Client: The target is a WXG100 family type VII secretion target from Acetobacteraceae.

Target sequence: MTVDDQAIVQEQLRQALDAFQKLQTLVLDAHRRLKGLPPAQVEAFWNGQGRRIDATLRSSAMQVEAAFKAFSATGQVASAKDRHLVTEARRYLAEGP

Starting nanobody sequence: QVQLVESGGGLVQAGGTLKLSCAASGSTSGIIIMAWYRQAPGKQRELVASITSGGLTNYADSVKGRFTISKDNAENTLYLRMNSLKPEDTAVYYCKALSKERGRLYSYWGQGTQVTVSS

Structure prediction before any mutation:
């Protein structure tokens, strides 16, 4: 294992976390825009676009998990901020659809 | 255990293009990084490009915009497409895999393939 290997998995984790955080922001924004709308409209959104959003976020969370496992295998320790995001990704995966 | 075999090296004129291949065989499911390294005469081996199992790519500054790393997961084959080749790209190019097996990390290296860029 080389210094290059550590840098490679560190960058993989950084990019995975960035992508996941951006998707979380999109989901939170969607929830804010749907607040106060009639229940039928909210349900229609989640049955349509919401399923794609959920699948994309779930795929992103899986990428975070894989990236964090690779990062940790090299003996590196993630920052508190990054560990928080990893925890959120893991919680999302554990909660199911 | 992983075995790596490079191919596609050769002699090419400056400005030319080459595509290197690295066939991976054996217990490849644990691979977390694949990379191309190169070693020019009298110099230390240097990282050229890498790709993770998640698809994240990285490049040395000297090759950005000219080289593209990719992999074919169905064929377990790593590629390096090298465009706009320069004499300073002349080196032996090595394929490397970092694999996690039973909680430990193992590095596997190919035998290398020569790339020679004439001016």
């Amino acid at each position: 294992m080389t210094v290059d290997d550590q840098a490679i998995v560190q960058e993989q984790l950084r990019q995975a976390l960035d992508a996941f955080q951006k998707l979380q922001t999109l989901v939170l924004d969607a929830h804010r825009r749907l607040k106060g709308l009639p229940p039928a409209q909210v349900e229609a959104f989640w049955n349509g676009q919401g399923r794609r959003i959920d699948a994309t976020l779930r795929s992103s969370a899986m990428q975070v998990e894989a990236a964090f496992k690779a990062f940790s295998a090299t003996g590196q320790v993630a920052s508190a901020k990054d560990r928080h995001l990893v925890t959120e990704a893991r919680r999302y995966l554990a909660e199911g659809p | 255990q992983v075995q790596l075999v490079e191919s596609g090296g050769g002699l090419v004129q400056a400005g030319g293009t080459l595509k290197l291949s690295c066939a991976a065989s054996g217990s490849t499911s644990g691979i977390i990084i694949m990379a191309w390294y190169r070693q020019a005469p009298g110099k230390q081996r240097e990282l050229v490009a890498s790709i993770t199992s998640g698809g994240l790519t990285n490049y040395a500054d000297s090759v950005k915009g000219r080289f593209t790393i990719s992999k074919d997961n169905a064929e377990n084959t790593l590629y390096l497409r090298m465009n706009s080749l320069k004499p300073e790209d002349t080196a032996v190019y090595y394929c490397k895999a970092l694999s996690k097996e039973r909680g430990r990390l193992y590095s596997y290296w190919g035998q290398g393939t020569q790339v020679t860029v004439s001016s």

Consultant: Every structure and outcome here is a computed prediction, and none comes from an assay.

Client: Numbering straight along each chain, what does T52→M in the binder's CDR2 do?

Consultant: Predicted binding is reduced. T52 rests against target Q12 and hydrogen-bonds to it. Methionine is longer and lacks the hydroxyl, so it probably gives up that bond, though the mutant cannot be placed reliably enough to tell.

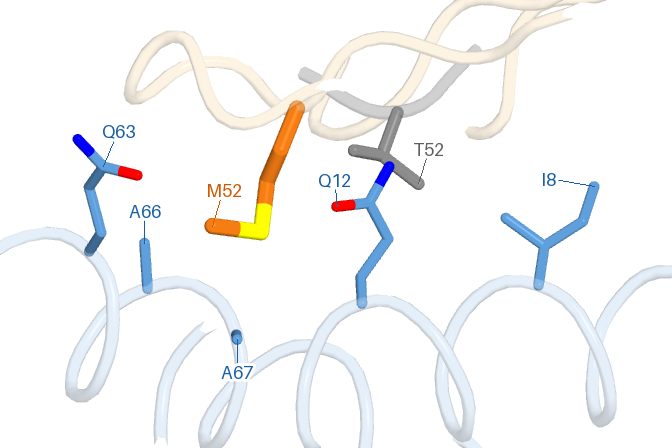
T52→M, with the old side chain in gray, the new one in orange, and target I8, Q12, Q63, A66 and A67 in blue. The close-ups each come from a single predicted structure, whose polar contacts are dashed; a bond that most other predictions lack is treated as absent in the text.

Client: And T52→Y?

Consultant: It scores far below the starting design, with no dependable binding arrangement. Tyrosine has a hydroxyl, but at the end of a bulky ring, which likely cannot present it to target Q12 as compact threonine does.

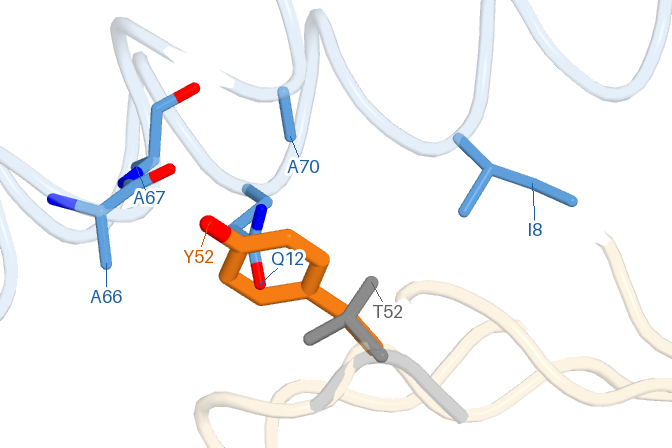
T52→Y overlaid on the earlier pose, with target I8, Q12, A66, A67 and A70.

Client: What about S107→K in CDR3?

Consultant: That is computed to be strongly unfavorable. S107 only grazes target M1 and D5, and the mutant's placement is uncertain. Lysine might seem a match for acidic D5, but binder K96 already forms a salt bridge there. Another long, positive side chain may be crowded or repelled.

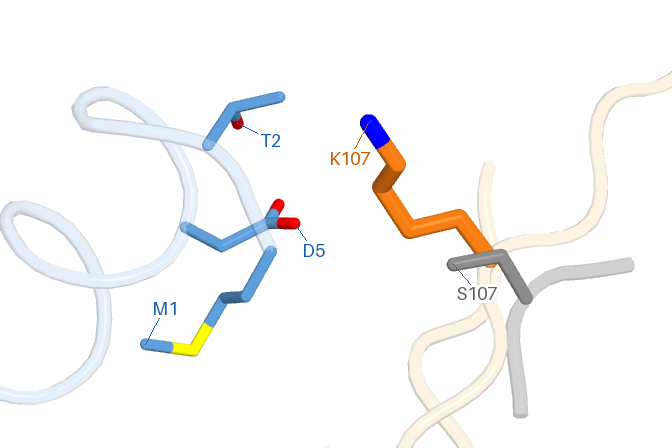
S107→K beside target M1, T2 and D5.

Client: How does S107→D fare?

Consultant: Predicted binding is improved, and this mutant becomes the working design. Aspartate turns serine's glancing contact into a hydrogen bond with the backbone of target M1, while binder Y37 gains one to target T2. These gains apparently outweigh bringing a negative charge close to target D5. Aspartate can accept a backbone hydrogen bond where lysine's side chain cannot, which may explain their opposite outcomes.

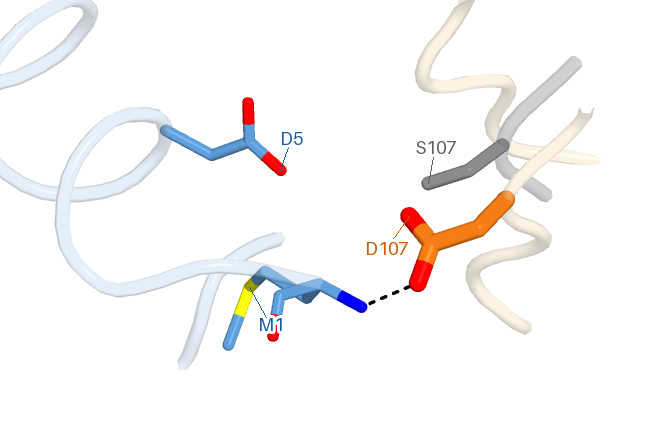
S107→D beside target M1 and D5.

Client: With D107 in place, what does T52→R do in CDR2?

Consultant: It scores far below the working design, and its contacts cannot be assigned with confidence. Methionine, tyrosine and arginine differ in chemistry but are all larger than threonine. I infer that the site beside target Q12 suits a small hydrogen-bonding residue.

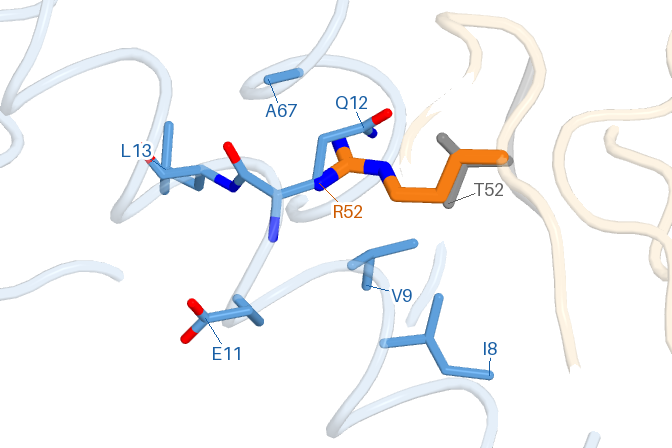
T52→R superimposed on the earlier pose, among target I8, V9, E11, Q12, L13 and A67.

Client: What happens with I32→R in CDR1?

Consultant: Predicted binding is sharply reduced. I32 lies against target A70, a small nonpolar residue on a helix. The mutant yields no trustworthy complex, but an alanine surface would offer little to compensate arginine for shedding the water around its charge.

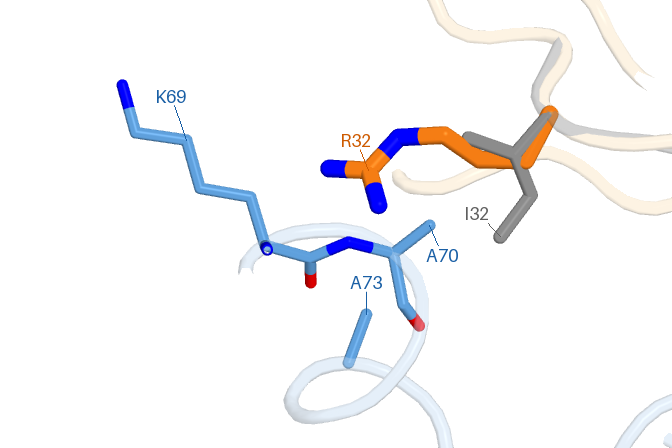
I32→R overlaid on the earlier pose, near target K69, A70 and A73.

Client: And L98→F in CDR3?

Consultant: The substitution is computed to be highly unfavorable. L98 nestles against target M1 and D5, whereas the mutant has no well-defined position on the target. Phenylalanine is also hydrophobic, so the likely difficulty is fitting its broad, rigid ring into leucine's space.

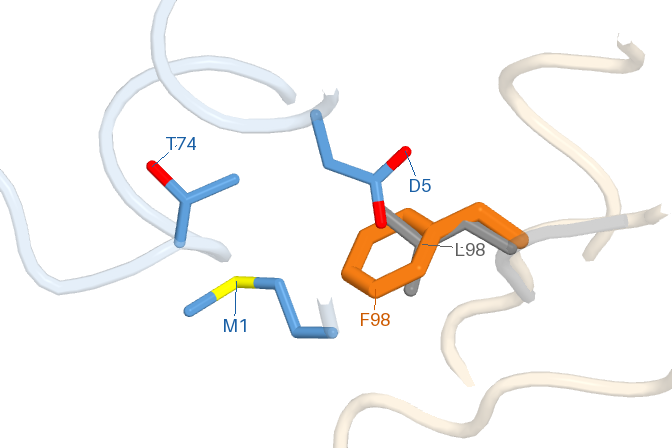
L98→F placed on the earlier pose, with target M1, D5 and T74.

Client: What about L98→R?

Consultant: This mutant also scores far below the working design. Arginine could in principle pair with target D5, but no reliable structure supports that. It probably disrupts leucine's nonpolar contact with target M1 while adding charge near binder K96.

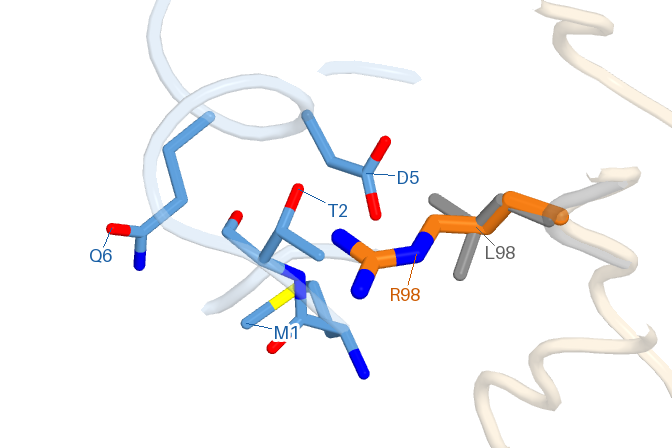
L98→R overlaid on the earlier pose, with target M1, T2, D5 and Q6.

Client: How does I33→E in CDR1 come out?

Consultant: Predicted binding is greatly reduced. I33 sits against target D5, I8 and V9, along one face of a helix. Where glutamate would settle is unclear, but in the same spot it would press a negative charge against hydrophobic side chains and another acid, a plausible reason for the loss.

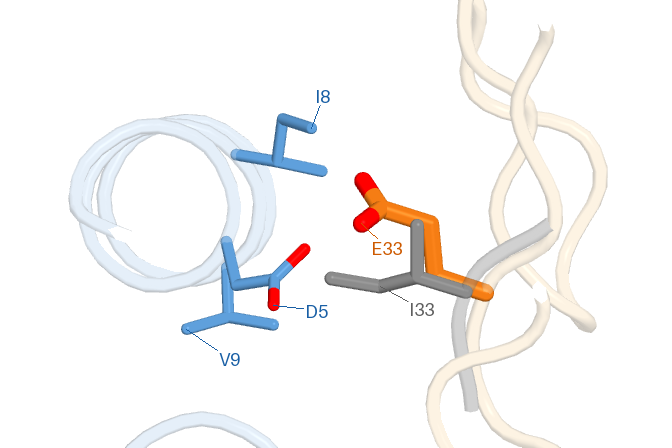
I33→E superimposed on the earlier pose, beside target D5, I8 and V9.

Client: Back in CDR3, what does D107→P do?

Consultant: It is computed to be unfavorable, so D107 stays. Proline loses the hydrogen bond to the backbone of target M1 and makes no lasting contact of its own. Binder Y37 also loses its bond to target T2, and binder L98 its contact with M1. This suggests that aspartate helps hold the start of the target chain against neighboring binder residues.

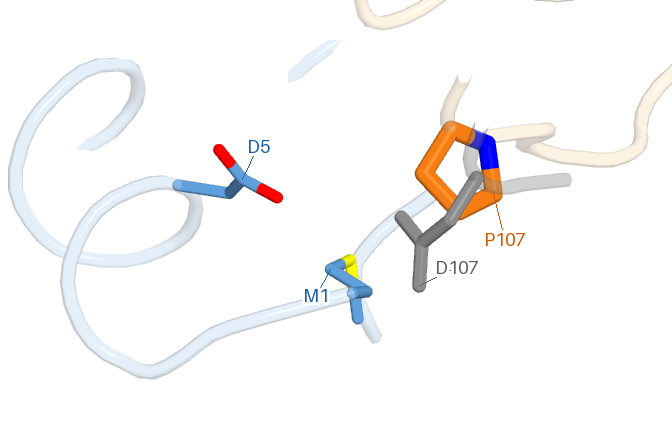
D107→P near target M1 and D5.

Client: What about N58→R in CDR2?

Consultant: It scores above the working design and is carried forward with D107. Asparagine has no consistent contact with the target, while arginine lies along target I8 and forms a salt bridge with E11. Its hydrocarbon stem and charged tip suit that pairing of a nonpolar residue and an acid. Binder T52 and L56 also gain contact with I8, although binder S50 loses its packing there and binder I32 leaves target A70.

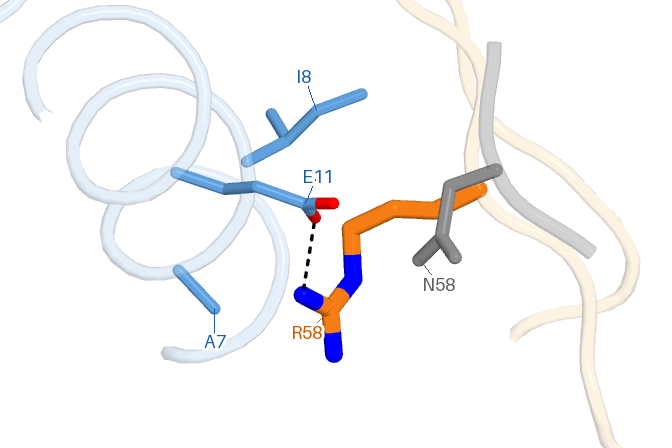
N58→R beside target A7, I8 and E11.

Client: And S50→V, also in CDR2?

Consultant: Predicted binding is reduced. Serine now only brushes target I8, and valine makes fuller contact with it. That looks like a sensible hydrophobic match, so the contacts do not explain the result. The working design keeps S50.

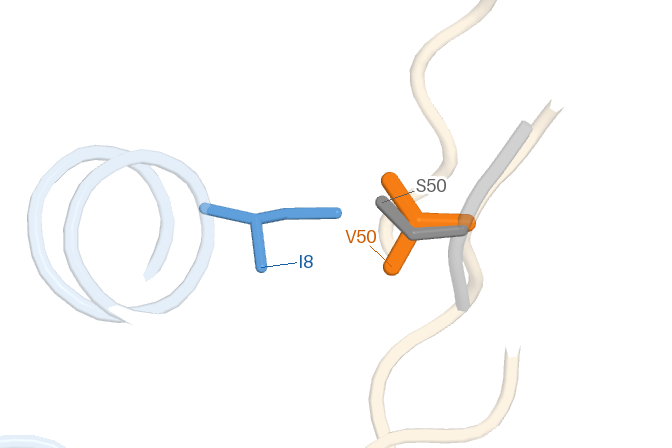
S50→V next to target I8.

Client: What does R58→K do in that loop?

Consultant: Predicted binding is essentially unchanged, and R58 stays. Lysine keeps the contact with target I8 but lacks the salt bridge to E11. That particular bridge therefore seems dispensable, provided a long, positive side chain still reaches I8.

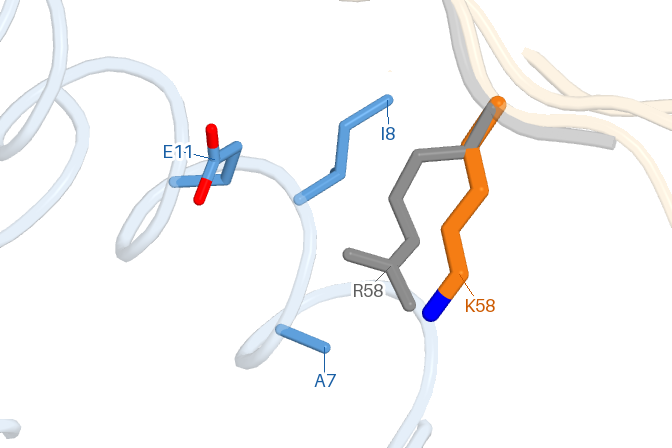
R58→K with target A7, I8 and E11.

Client: And R58→Y?

Consultant: That mutant scores below the working design. Tyrosine holds neither target I8 nor E11, and binder T52 and L56 lose their contacts with I8 too. Bulk alone appears insufficient: flexible arginine and lysine reach this helix, while short asparagine and rigid tyrosine do not stay on it.

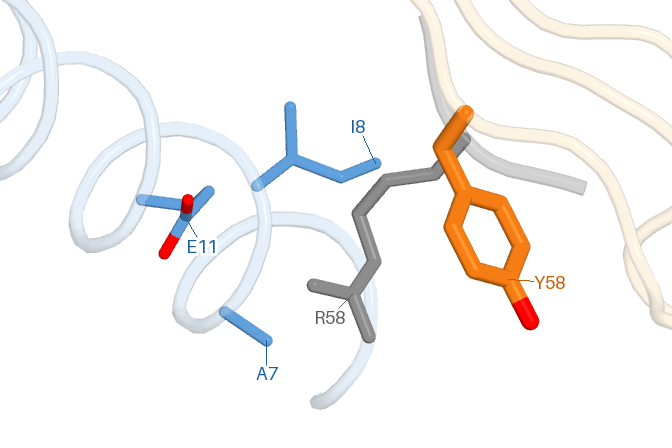
R58→Y near target A7, I8 and E11.

Client: How does G55→V in CDR2 fare?

Consultant: It is computed to be favorable and joins R58 and D107 in the working design. Glycine skims target Q12, and valine only skims target A66, so direct contact explains little. Elsewhere, binder I32 gains contact with target A70 and A73, and binder Y37 with target D4. In exchange, binder I33 and T52 lose contact with target I8, and Y37 loses its bond to target T2. Valine restricts the backbone more than glycine does and may shift how the binder sits, though that is an inference.

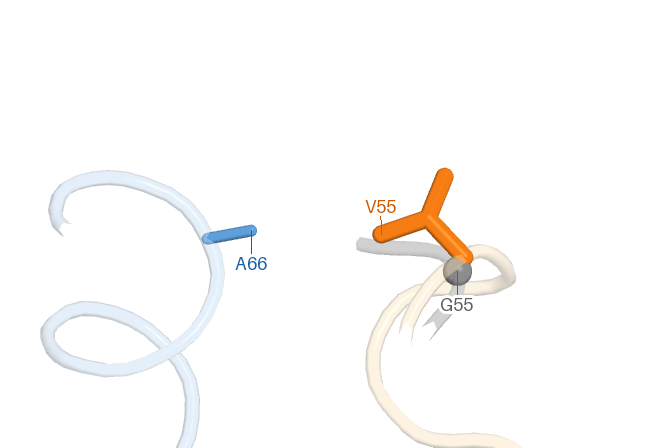
G55→V near target A66, with the old binder overlaid on the new pose.

Client: What happens with L98→H in CDR3?

Consultant: Predicted binding is steeply reduced. Leucine still lies against target M1 and D5, and no convincing arrangement emerges with histidine's polar ring in its place. Together with the phenylalanine and arginine mutants, this suggests that both leucine's shape and its nonpolar character matter.

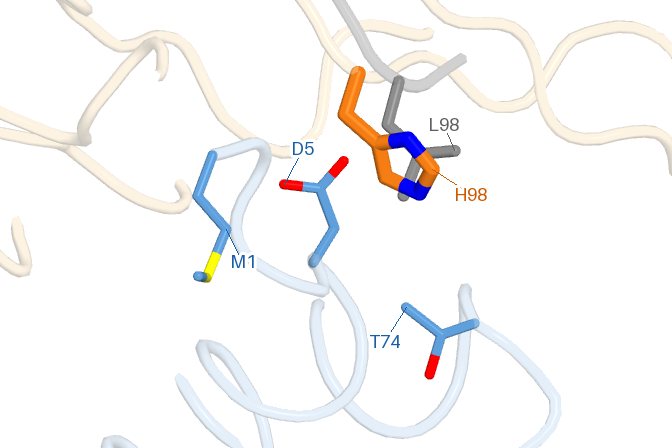
L98→H beside target M1, D5 and T74.

Client: Which design is best overall?

Consultant: The one carrying G55→V, N58→R and S107→D. It scores far above the starting nanobody, and its interface is predicted with moderate confidence.

Final sequence: QVQLVESGGGLVQAGGTLKLSCAASGSTSGIIIMAWYRQAPGKQRELVASITSGVLTRYADSVKGRFTISKDNAENTLYLRMNSLKPEDTAVYYCKALSKERGRLYDYWGQGTQVTVSS

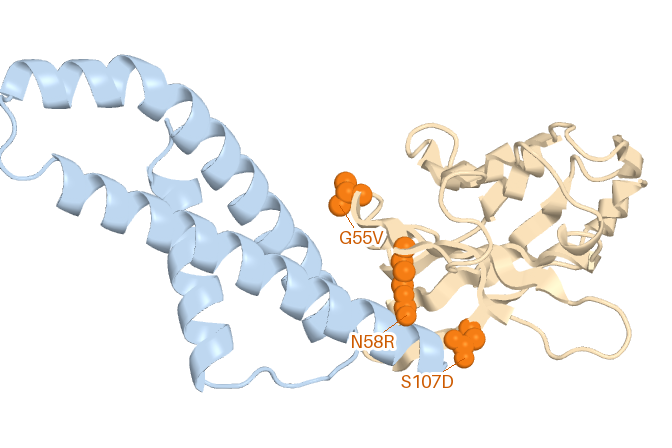
The whole final complex, with the target in pale blue, the binder in pale orange, and the side chains from G55→V, N58→R and S107→D as orange spheres.

Client: So what does this target want from a binder?

Consultant: The predictions favor aliphatic side chains on its nonpolar patches: binder I32 on target A70 and A73, I33 on target V9 and beside D5, and L98 against target M1 and D5. Around these, they favor a small hydrogen-bonding residue at 52 for target Q12, aspartate at 107 for the backbone of target M1, and arginine or lysine at 58 to reach target I8 near E11. Valine is preferred to glycine at 55, possibly for its effect on the loop.

Other positions support the modelled interface but are untested by substitution. Binder Y37 and L47 meet target D4, K96 pairs with target D5, and L56 spans target Q12, Q63, A66 and A67. Binder S53 and K100 bond to the target backbone at A66 and A73 respectively, and L105 rests on target M1 and T74.

In the binder, the predictions disfavor larger residues at 52, arginine at 32, glutamate at 33, rings or arginine at 98, lysine or proline at 107, tyrosine at 58 and valine at 50. A nearby opposite charge or an added hydrophobic contact is not enough by itself. The predicted gains come from positions that start with little or no hold on the target, with the established contact residues left in place.